Fitting a helical minibinder to a viral DNA binding protein

Greasy surfaces reward close packing, while charged groups resist burial without a partner. This site, on a DNA binding protein from an unclassified Caudoviricetes virus, presents both: aromatic and aliphatic side chains interspersed with acidic ones.

Target: MSEQTPYPQNRRLADARDDILTVHEFLDWCESQDIVLATPDDRDRLVKISEDTVTLVERSFGIDSAAVEAERRAMLESLRRPA

Starting binder: NFKRYLLYMLAYYLLKALGGDLEIIEQAIEMVEELMESVSPEDQKIFRMLYNLLERRRKIAEEEIEEEEQ

Predicted starting complex, target first:
Amino acid sequence: MSEQTPYPQNRRLADARDDILTVHEFLDWCESQDIVLATPDDRDRLVKISEDTVTLVERSFGIDSAAVEAERRAMLESLRRPA
Amino acid sequence: NFKRYLLYMLAYYLLKALGGDLEIIEQAIEMVEELMESVSPEDQKIFRMLYNLLERRRKIAEEEIEEEEQ
Repeated sequence: MSEQTPYPQNRRLADARDDILTVHEFLDWCESQDIVLATPDDRDRLVKISEDTVTLVERSFGIDSAAVEAERRAMLESLRRPA
Repeated sequence: NFKRYLLYMLAYYLLKALGGDLEIIEQAIEMVEELMESVSPEDQKIFRMLYNLLERRRKIAEEEIEEEEQ
């Protein structure tokens, strides 16, 4: 019963929602503890991450934020059909 | 201190583990287990949730390896 879906990116997001929220809850907790998210560079020095963490996390789950937004607009337009 | 260093390392390895590398996932799981022994009871829920997430990712990675061998 799941061969086709009209909004595959939103489906992926919904399927991963609990995992994504878990990661964000942890990262928010880290920020409250003054722990800064960083990544090692080529010389193993810690560099503060400047990219938005929401985008980073979604990309790791194979989710394109722009595609999610485009699908959501299509959903809303389909619901706003003229009477 | 050492707990803060472990938390930083966990955050870094968590982001890498989401990429599906089994060895990195296993390293992140070990860090979560070690931190759970030293965090407050209020904070253990967050680390338990991370543990469950990483275990699901580990099983996926193991199954992908088994499928490649078959």

The binder meets the site with its first and third helices. Each step edits the parent, the best design so far; edited residues belong to the binder, and their partners to the target. All structures, gains, losses and ties here are computed, not measured.

1. What does leucine 50 to tryptophan do? Leu50 rests against target Phe26. Predicted affinity decreases, and the edit is dropped. No reliable bound arrangement emerges, perhaps because the indole is too bulky here.

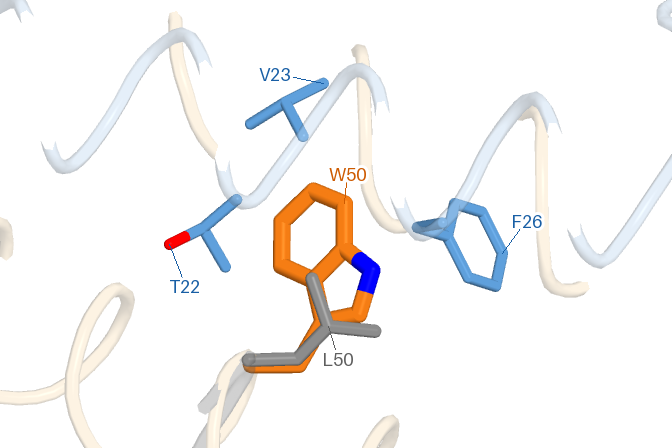
Leucine 50 to tryptophan near Thr22, Val23 and Phe26, with the old side chain gray, the new one orange and target residues blue. Each close-up shows one of several predicted models, with close polar atoms joined by dashes; only those that persist from model to model count as bonds in the text.

2. How does alanine 11 to glutamine fare? Ala11 only grazes target Phe26 and Leu37. Predicted binding is improved, and this becomes the parent. Gln11 lies against Phe26, Leu27, Cys30 and Leu37, probably filling space that a methyl group leaves empty. Binder Arg4 gains a hydrogen bond to the Gln33 backbone.

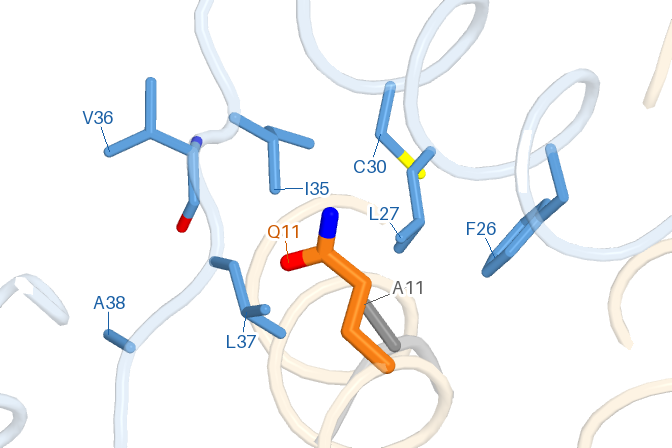
Alanine 11 to glutamine among target Phe26, Leu27, Cys30 and Leu37.

3. What follows from leucine 10 to phenylalanine, phenylalanine 47 to tryptophan, methionine 49 to isoleucine and arginine 56 to leucine? Leu10 touches target Phe26, Phe47 touches Phe26 and Trp29, Met49 meets Thr22, and Arg56 forms a salt bridge with Asp19. The set is computed to be strongly unfavorable and is discarded. Its placement is uncertain; crowding and the lost charge pair are both possible causes.

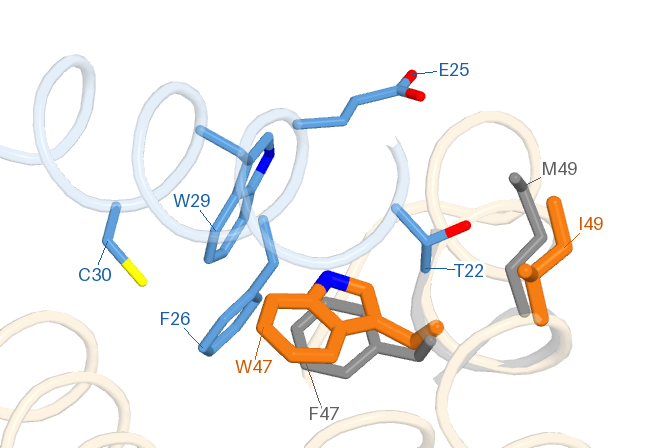
Methionine 49 to isoleucine and phenylalanine 47 to tryptophan, overlaid on the parent's pose near target Thr22, Phe26 and Trp29.

4. And phenylalanine 47 to tryptophan alone? Phe47 sits against target Phe26 and Trp29. Predicted binding is essentially unchanged, so the parent stays. Trp47 keeps both partners, while gains and losses elsewhere seem to cancel. This edit alone cannot explain step 3.

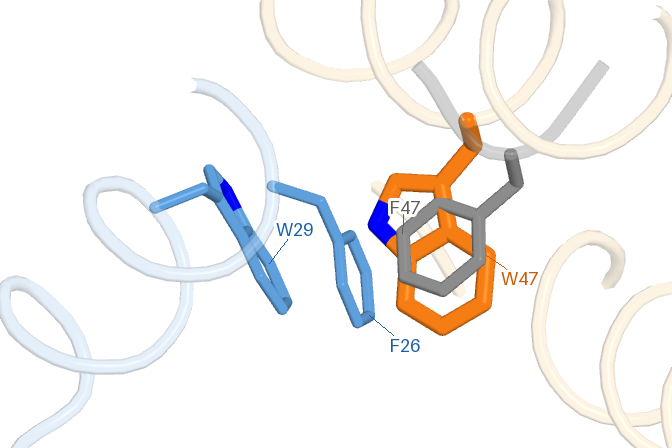
Phenylalanine 47 to tryptophan beside target Phe26 and Trp29.

5. What about phenylalanine 47 to leucine? This replaces the same ring at target Phe26 and Trp29. Predicted affinity holds about level, and Phe47 is retained. Leu47 merely brushes Phe26, but binder Val39 now reaches Trp29, possibly compensating.

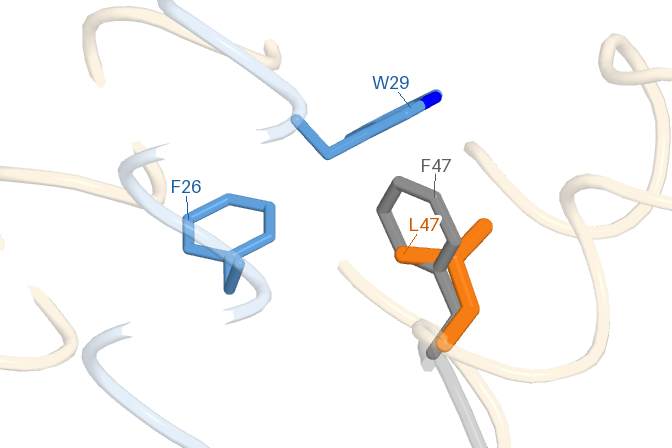
Phenylalanine 47 to leucine beside target Phe26 and Trp29.

6. How do arginine 4 to tryptophan, tyrosine 8 to leucine, glutamine 11 to leucine and phenylalanine 47 to tyrosine combine? Arg4 hydrogen-bonds to the target backbone at Gln33 and Asp34, Tyr8 touches Ile35 and Leu46, Gln11 sits by Leu27 and Cys30, and Phe47 meets Phe26 and Trp29. The variant is expected to be a much weaker binder and is set aside. It docks unreliably, perhaps partly because tryptophan cannot reproduce arginine's hydrogen bonds.

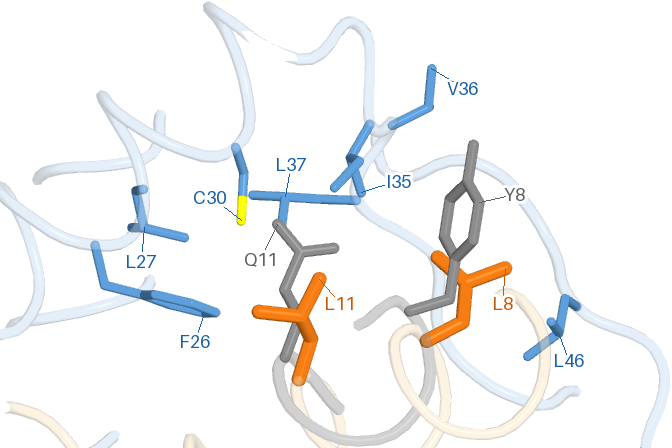
Glutamine 11 to leucine and tyrosine 8 to leucine near target Phe26, Cys30, Ile35 and Leu46.

7. What comes of leucine 18 to alanine, isoleucine 24 to proline, valine 39 to isoleucine and isoleucine 46 to proline? Leu18 touches target Ser60 and Phe61, Ile46 touches Glu25 and Phe26, and the others have no lasting partner. Predicted affinity increases, and all four edits carry forward. Ala18 keeps its partners, Pro46 meets Trp29, Ile39 skims that ring, and binder Arg57 gains a salt bridge to Asp19. Proline often sits well against aromatic rings, but no edit is isolated.

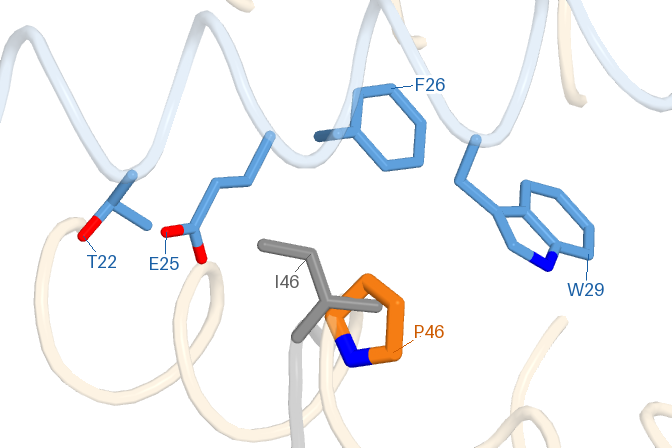
Isoleucine 46 to proline near target Glu25, Phe26 and Trp29.

8. What is the effect of arginine 57 to phenylalanine? Arg57 pairs with target Asp19 and leans on Phe61. Predicted binding is about the same, and the edit is not adopted. Phe57 keeps only Phe61. The salt bridge seems dispensable, perhaps because binder Arg56 still serves Asp19.

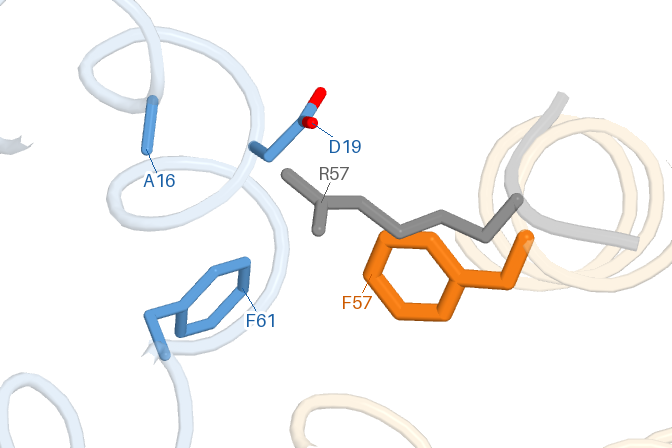
Arginine 57 to phenylalanine near target Asp19 and Phe61.

9. What happens with tyrosine 12 to valine, leucine 53 to histidine, arginine 56 to asparagine and arginine 57 to valine? Tyr12 covers target Thr39 and Pro40, Leu53 touches Asp19 and Thr22, and both arginines pair with Asp19. Predicted binding is sharply reduced, and the parent stands. No dependable complex appears; leaving Asp19 without either arginine may contribute.

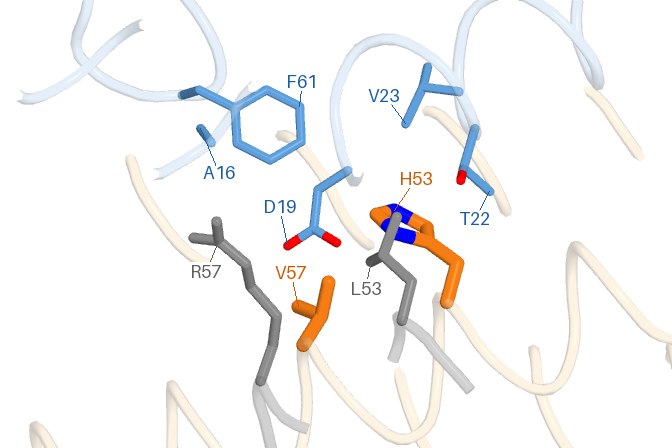
Leucine 53 to histidine and arginine 57 to valine, overlaid on the parent's pose near target Asp19, Thr22 and Phe61.

10. Where do tyrosine 12 to lysine, leucine 15 to isoleucine, proline 46 to serine and arginine 56 to glutamine lead? Tyr12 meets target Thr39 and Pro40; Leu15 nestles among Leu37, Leu56, Val57 and Ser60; Pro46 touches Trp29; Arg56 pairs with Asp19. Predicted affinity decreases greatly, and none is kept. The binding mode is unresolved, plausibly because packing and charge pairing are disturbed together.

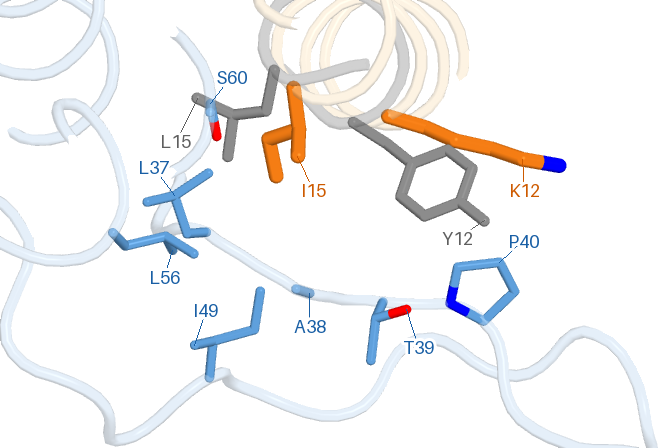
Leucine 15 to isoleucine and tyrosine 12 to lysine, overlaid on the parent's pose near target Leu37, Pro40 and Leu56.

11. How about leucine 7 to phenylalanine, leucine 15 to tyrosine, proline 46 to aspartate and methionine 49 to lysine? Leu7 touches target Phe26, Trp29 and Ile35, Leu15 sits by Leu56 and Val57, Pro46 meets Trp29, and Met49 grazes Thr22. The combination is computed to be highly unfavorable and is dropped. Its position is poorly defined. The rings may overfill leucine-sized spaces, and aspartate may clash electrically with this acidic surface.

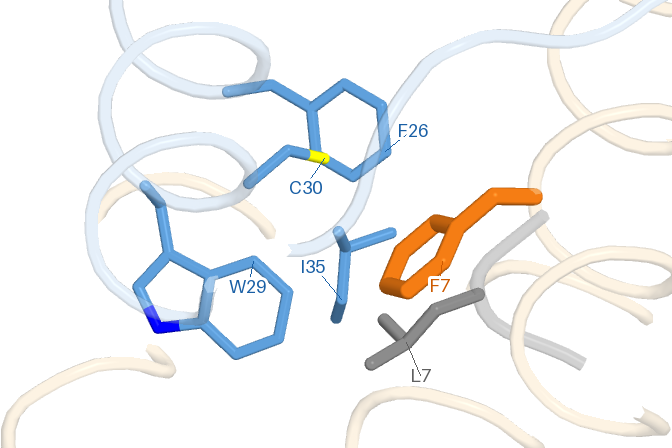
Leucine 7 to phenylalanine near target Phe26, Trp29 and Ile35.

12. What results from leucine 10 to glutamine, glycine 19 to aspartate, isoleucine 39 to threonine and arginine 56 to alanine? Leu10 touches target Phe26, Gly19 makes a backbone hydrogen bond with Ser60, Ile39 skims Trp29, and Arg56 pairs with Asp19. A far weaker binder is expected, so the parent remains. The model finds no convincing fit, possibly reflecting added polarity beside the rings or the missing salt bridge.

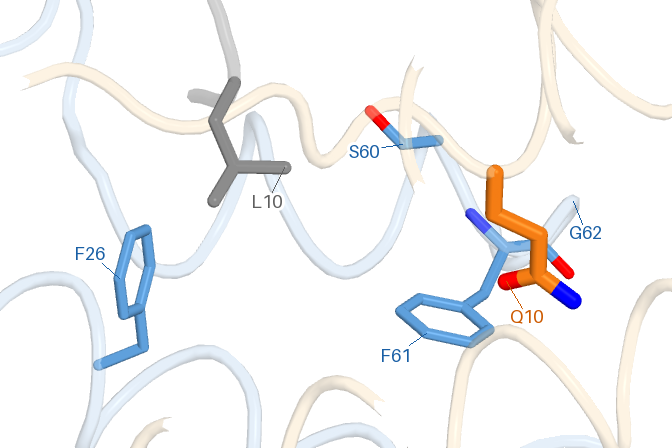
Leucine 10 to glutamine, overlaid on the parent's pose, with target Phe26, Ser60 and Phe61.

13. What does leucine 10 to valine do by itself? Leu10 lies against target Phe26. Predicted affinity decreases steeply, and Leu10 stays. This small edit is enough to leave the docking uncertain, suggesting that valine is too short to cover the ring.

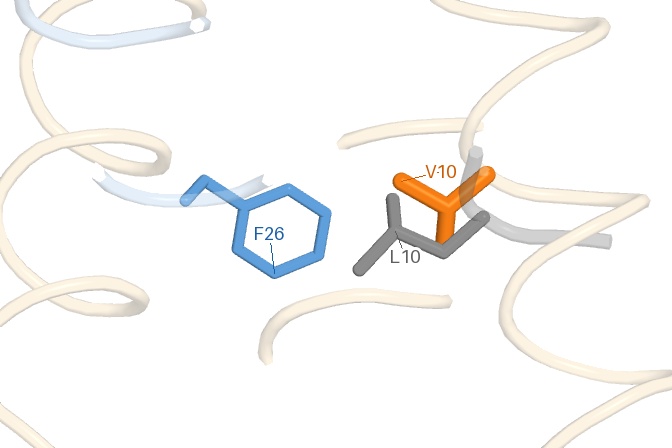
Leucine 10 to valine beside target Phe26.

14. How do aspartate 43 to histidine, proline 46 to isoleucine, arginine 57 to alanine and glutamate 62 to lysine fare? Asp43 and Pro46 touch target Trp29, Arg57 meets Asp19 and Phe61, and Glu62 has no regular partner. Predicted binding is greatly reduced, and the set is rejected. With no trustworthy structure, disturbed packing around Trp29 is only a guess.

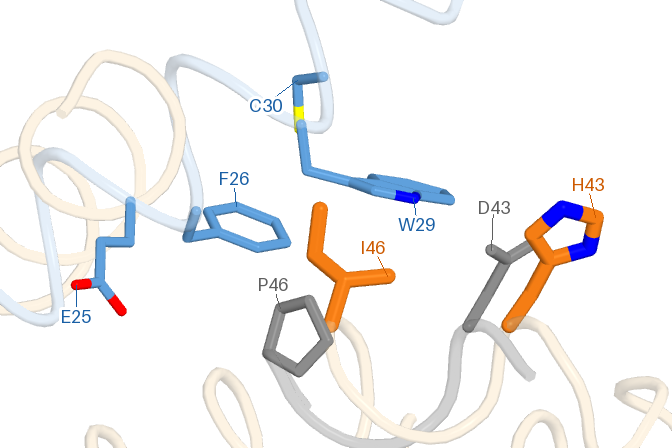
Proline 46 to isoleucine and aspartate 43 to histidine, overlaid on the parent's pose near target Phe26 and Trp29.

15. What about leucine 7 to glutamine, leucine 50 to methionine, arginine 56 to histidine and arginine 57 to tyrosine? Both leucines touch target Phe26, Leu7 also meets Trp29 and Ile35, and the arginines pair with Asp19. These edits are computed to be very unfavorable and go no further. Placement is unreliable, perhaps because an amide enters a greasy patch while Asp19 loses its partners.

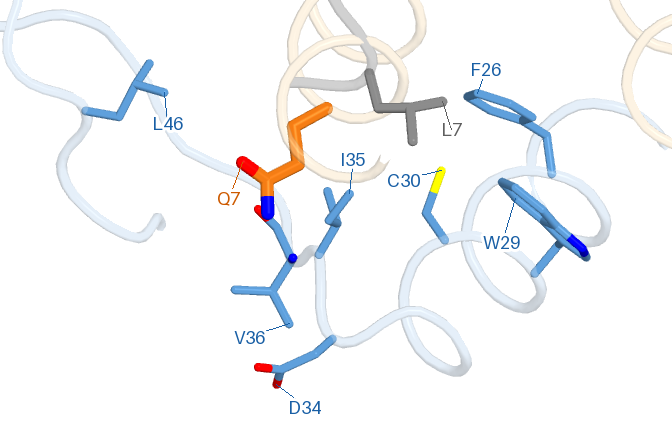
Leucine 7 to glutamine, overlaid on the parent's pose near target Phe26, Trp29 and Ile35.

16. What follows from leucine 7 to methionine, leucine 10 to isoleucine, aspartate 43 to glutamate and leucine 53 to methionine? Leu7 and Leu10 touch target Phe26, Leu7 and Asp43 touch Trp29, and Leu53 meets Asp19 and Thr22. Predicted affinity decreases, and the parent is kept. Ile10 holds Phe26 and Met53 adds Val23, but Met7 trades Phe26 for Cys30 and Gln33. Glu43 and binder Pro46 lose Trp29, so thinner coverage of the rings may be responsible.

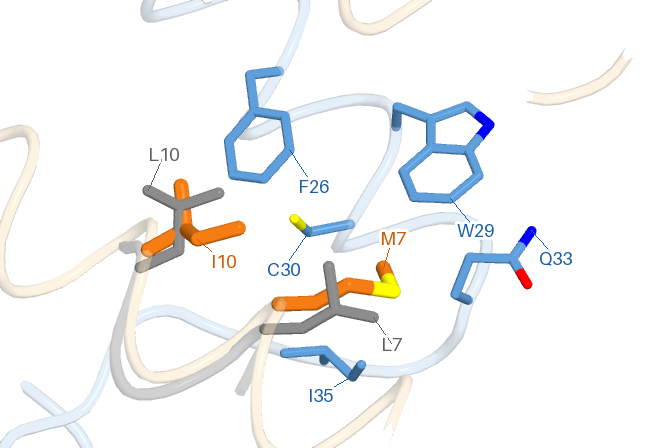
Leucine 7 to methionine and leucine 10 to isoleucine near target Phe26, Trp29 and Cys30.

17. How do leucine 6 to lysine, glutamate 37 to lysine, arginine 57 to phenylalanine and isoleucine 60 to lysine combine? Only Arg57 steadily contacts the target, at Asp19 and Phe61. The variant is expected to be a stronger binder and becomes the parent. Phe57 keeps Phe61, binder Tyr5 gains Leu46, and the lysines have no steady partners. Contacts explain little here. Since Phe57 alone is neutral, added positive charge may be helping against an acidic target.

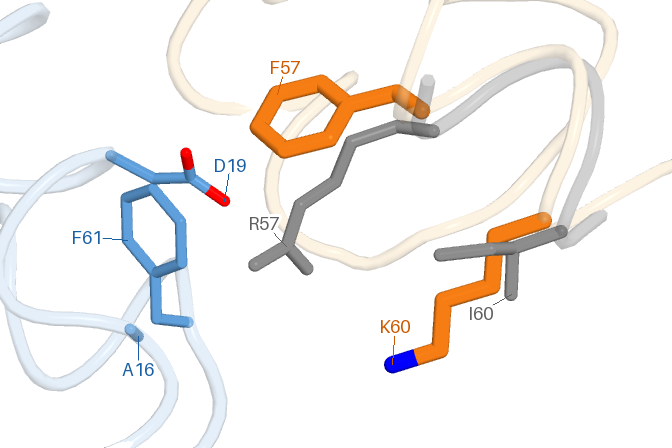
Arginine 57 to phenylalanine and isoleucine 60 to lysine, with target Asp19 and Phe61.

18. What does tyrosine 8 to isoleucine do? Tyr8 touches target Ile35, Val36, Ala38 and Leu46. Predicted binding is improved, and the edit is kept. Ile8 retains all but Ile35, and binder Gln11 gains a hydrogen bond to the Val36 backbone. The smaller side chain may let that amide approach.

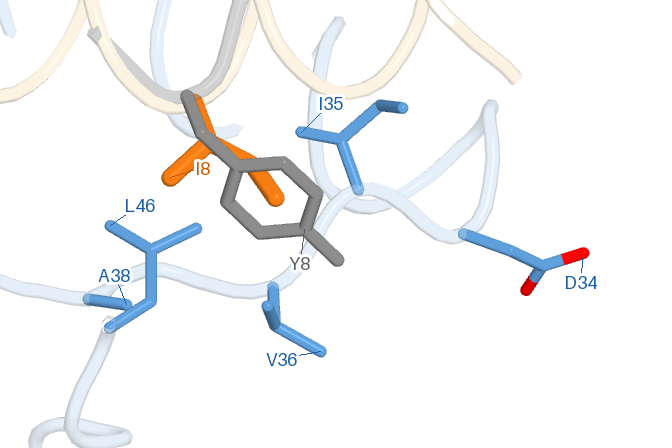
Tyrosine 8 to isoleucine near target Ile35, Val36, Ala38 and Leu46.

19. What comes of leucine 7 to isoleucine, glutamine 11 to leucine, alanine 18 to leucine and proline 46 to isoleucine? Leu7 and Pro46 touch target Trp29, Gln11 bonds to Val36, and Ala18 meets Ser60 and Phe61. Predicted binding is reduced, so the parent stays. Ile7, Leu11 and Ile46 all reach Phe26, and Leu18 adds Val23. However, the Val36 hydrogen bond disappears and binder Leu15 loses Val57 and Ser60, which may outweigh the added packing.

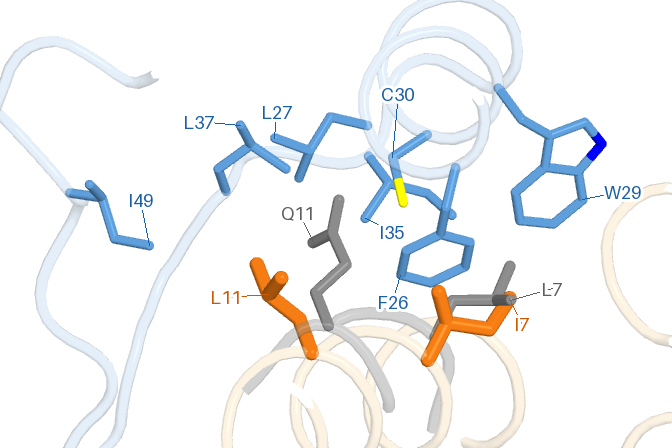
Glutamine 11 to leucine and leucine 7 to isoleucine near target Phe26, Trp29 and Leu37.

The best design comes from step 18. It has a confidently modelled interface and is predicted to bind far better than the start.

Final binder: NFKRYKLIMLQYYLLKAAGGDLEPIEQAIEMVEELMKSISPEDQKPFRMLYNLLERFRKKAEEEIEEEEQ

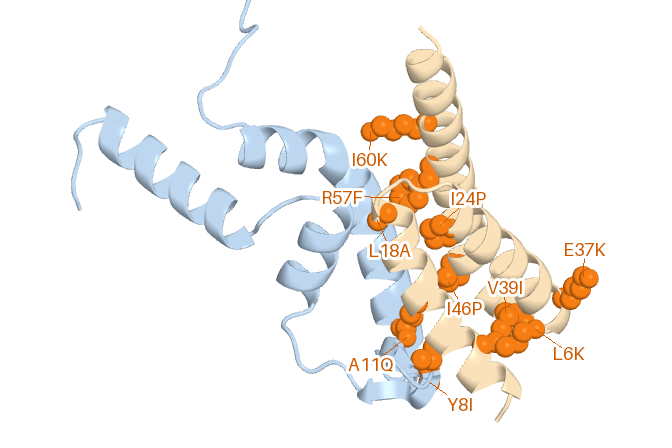
The final complex, with the target pale blue, the binder pale orange and side chains that differ from the start as orange spheres.

The predictions favor moderately sized nonpolar side chains around target Phe26 and Trp29: binder Leu7, Leu10 and Leu50, with Pro46 nearby. Position 47 tolerates phenylalanine, tryptophan or leucine. Single edits support glutamine at 11, which combines packing with a backbone hydrogen bond, and isoleucine at 8 beside the target's strand.

The modelled interface also uses binder Arg4 against the target backbone, Tyr12 over Pro40, Leu15 against Leu56 and Val57, and Arg56 paired with Asp19. Every variant replacing these fares much worse, though always with other edits present. Position 57 accepts arginine or phenylalanine against Phe61, and peripheral lysines may help. The predictions argue against shortening Leu10 to valine, enlarging Leu50 to tryptophan and, less certainly, trading hydrogen bonds or the Arg56 salt bridge for extra grease.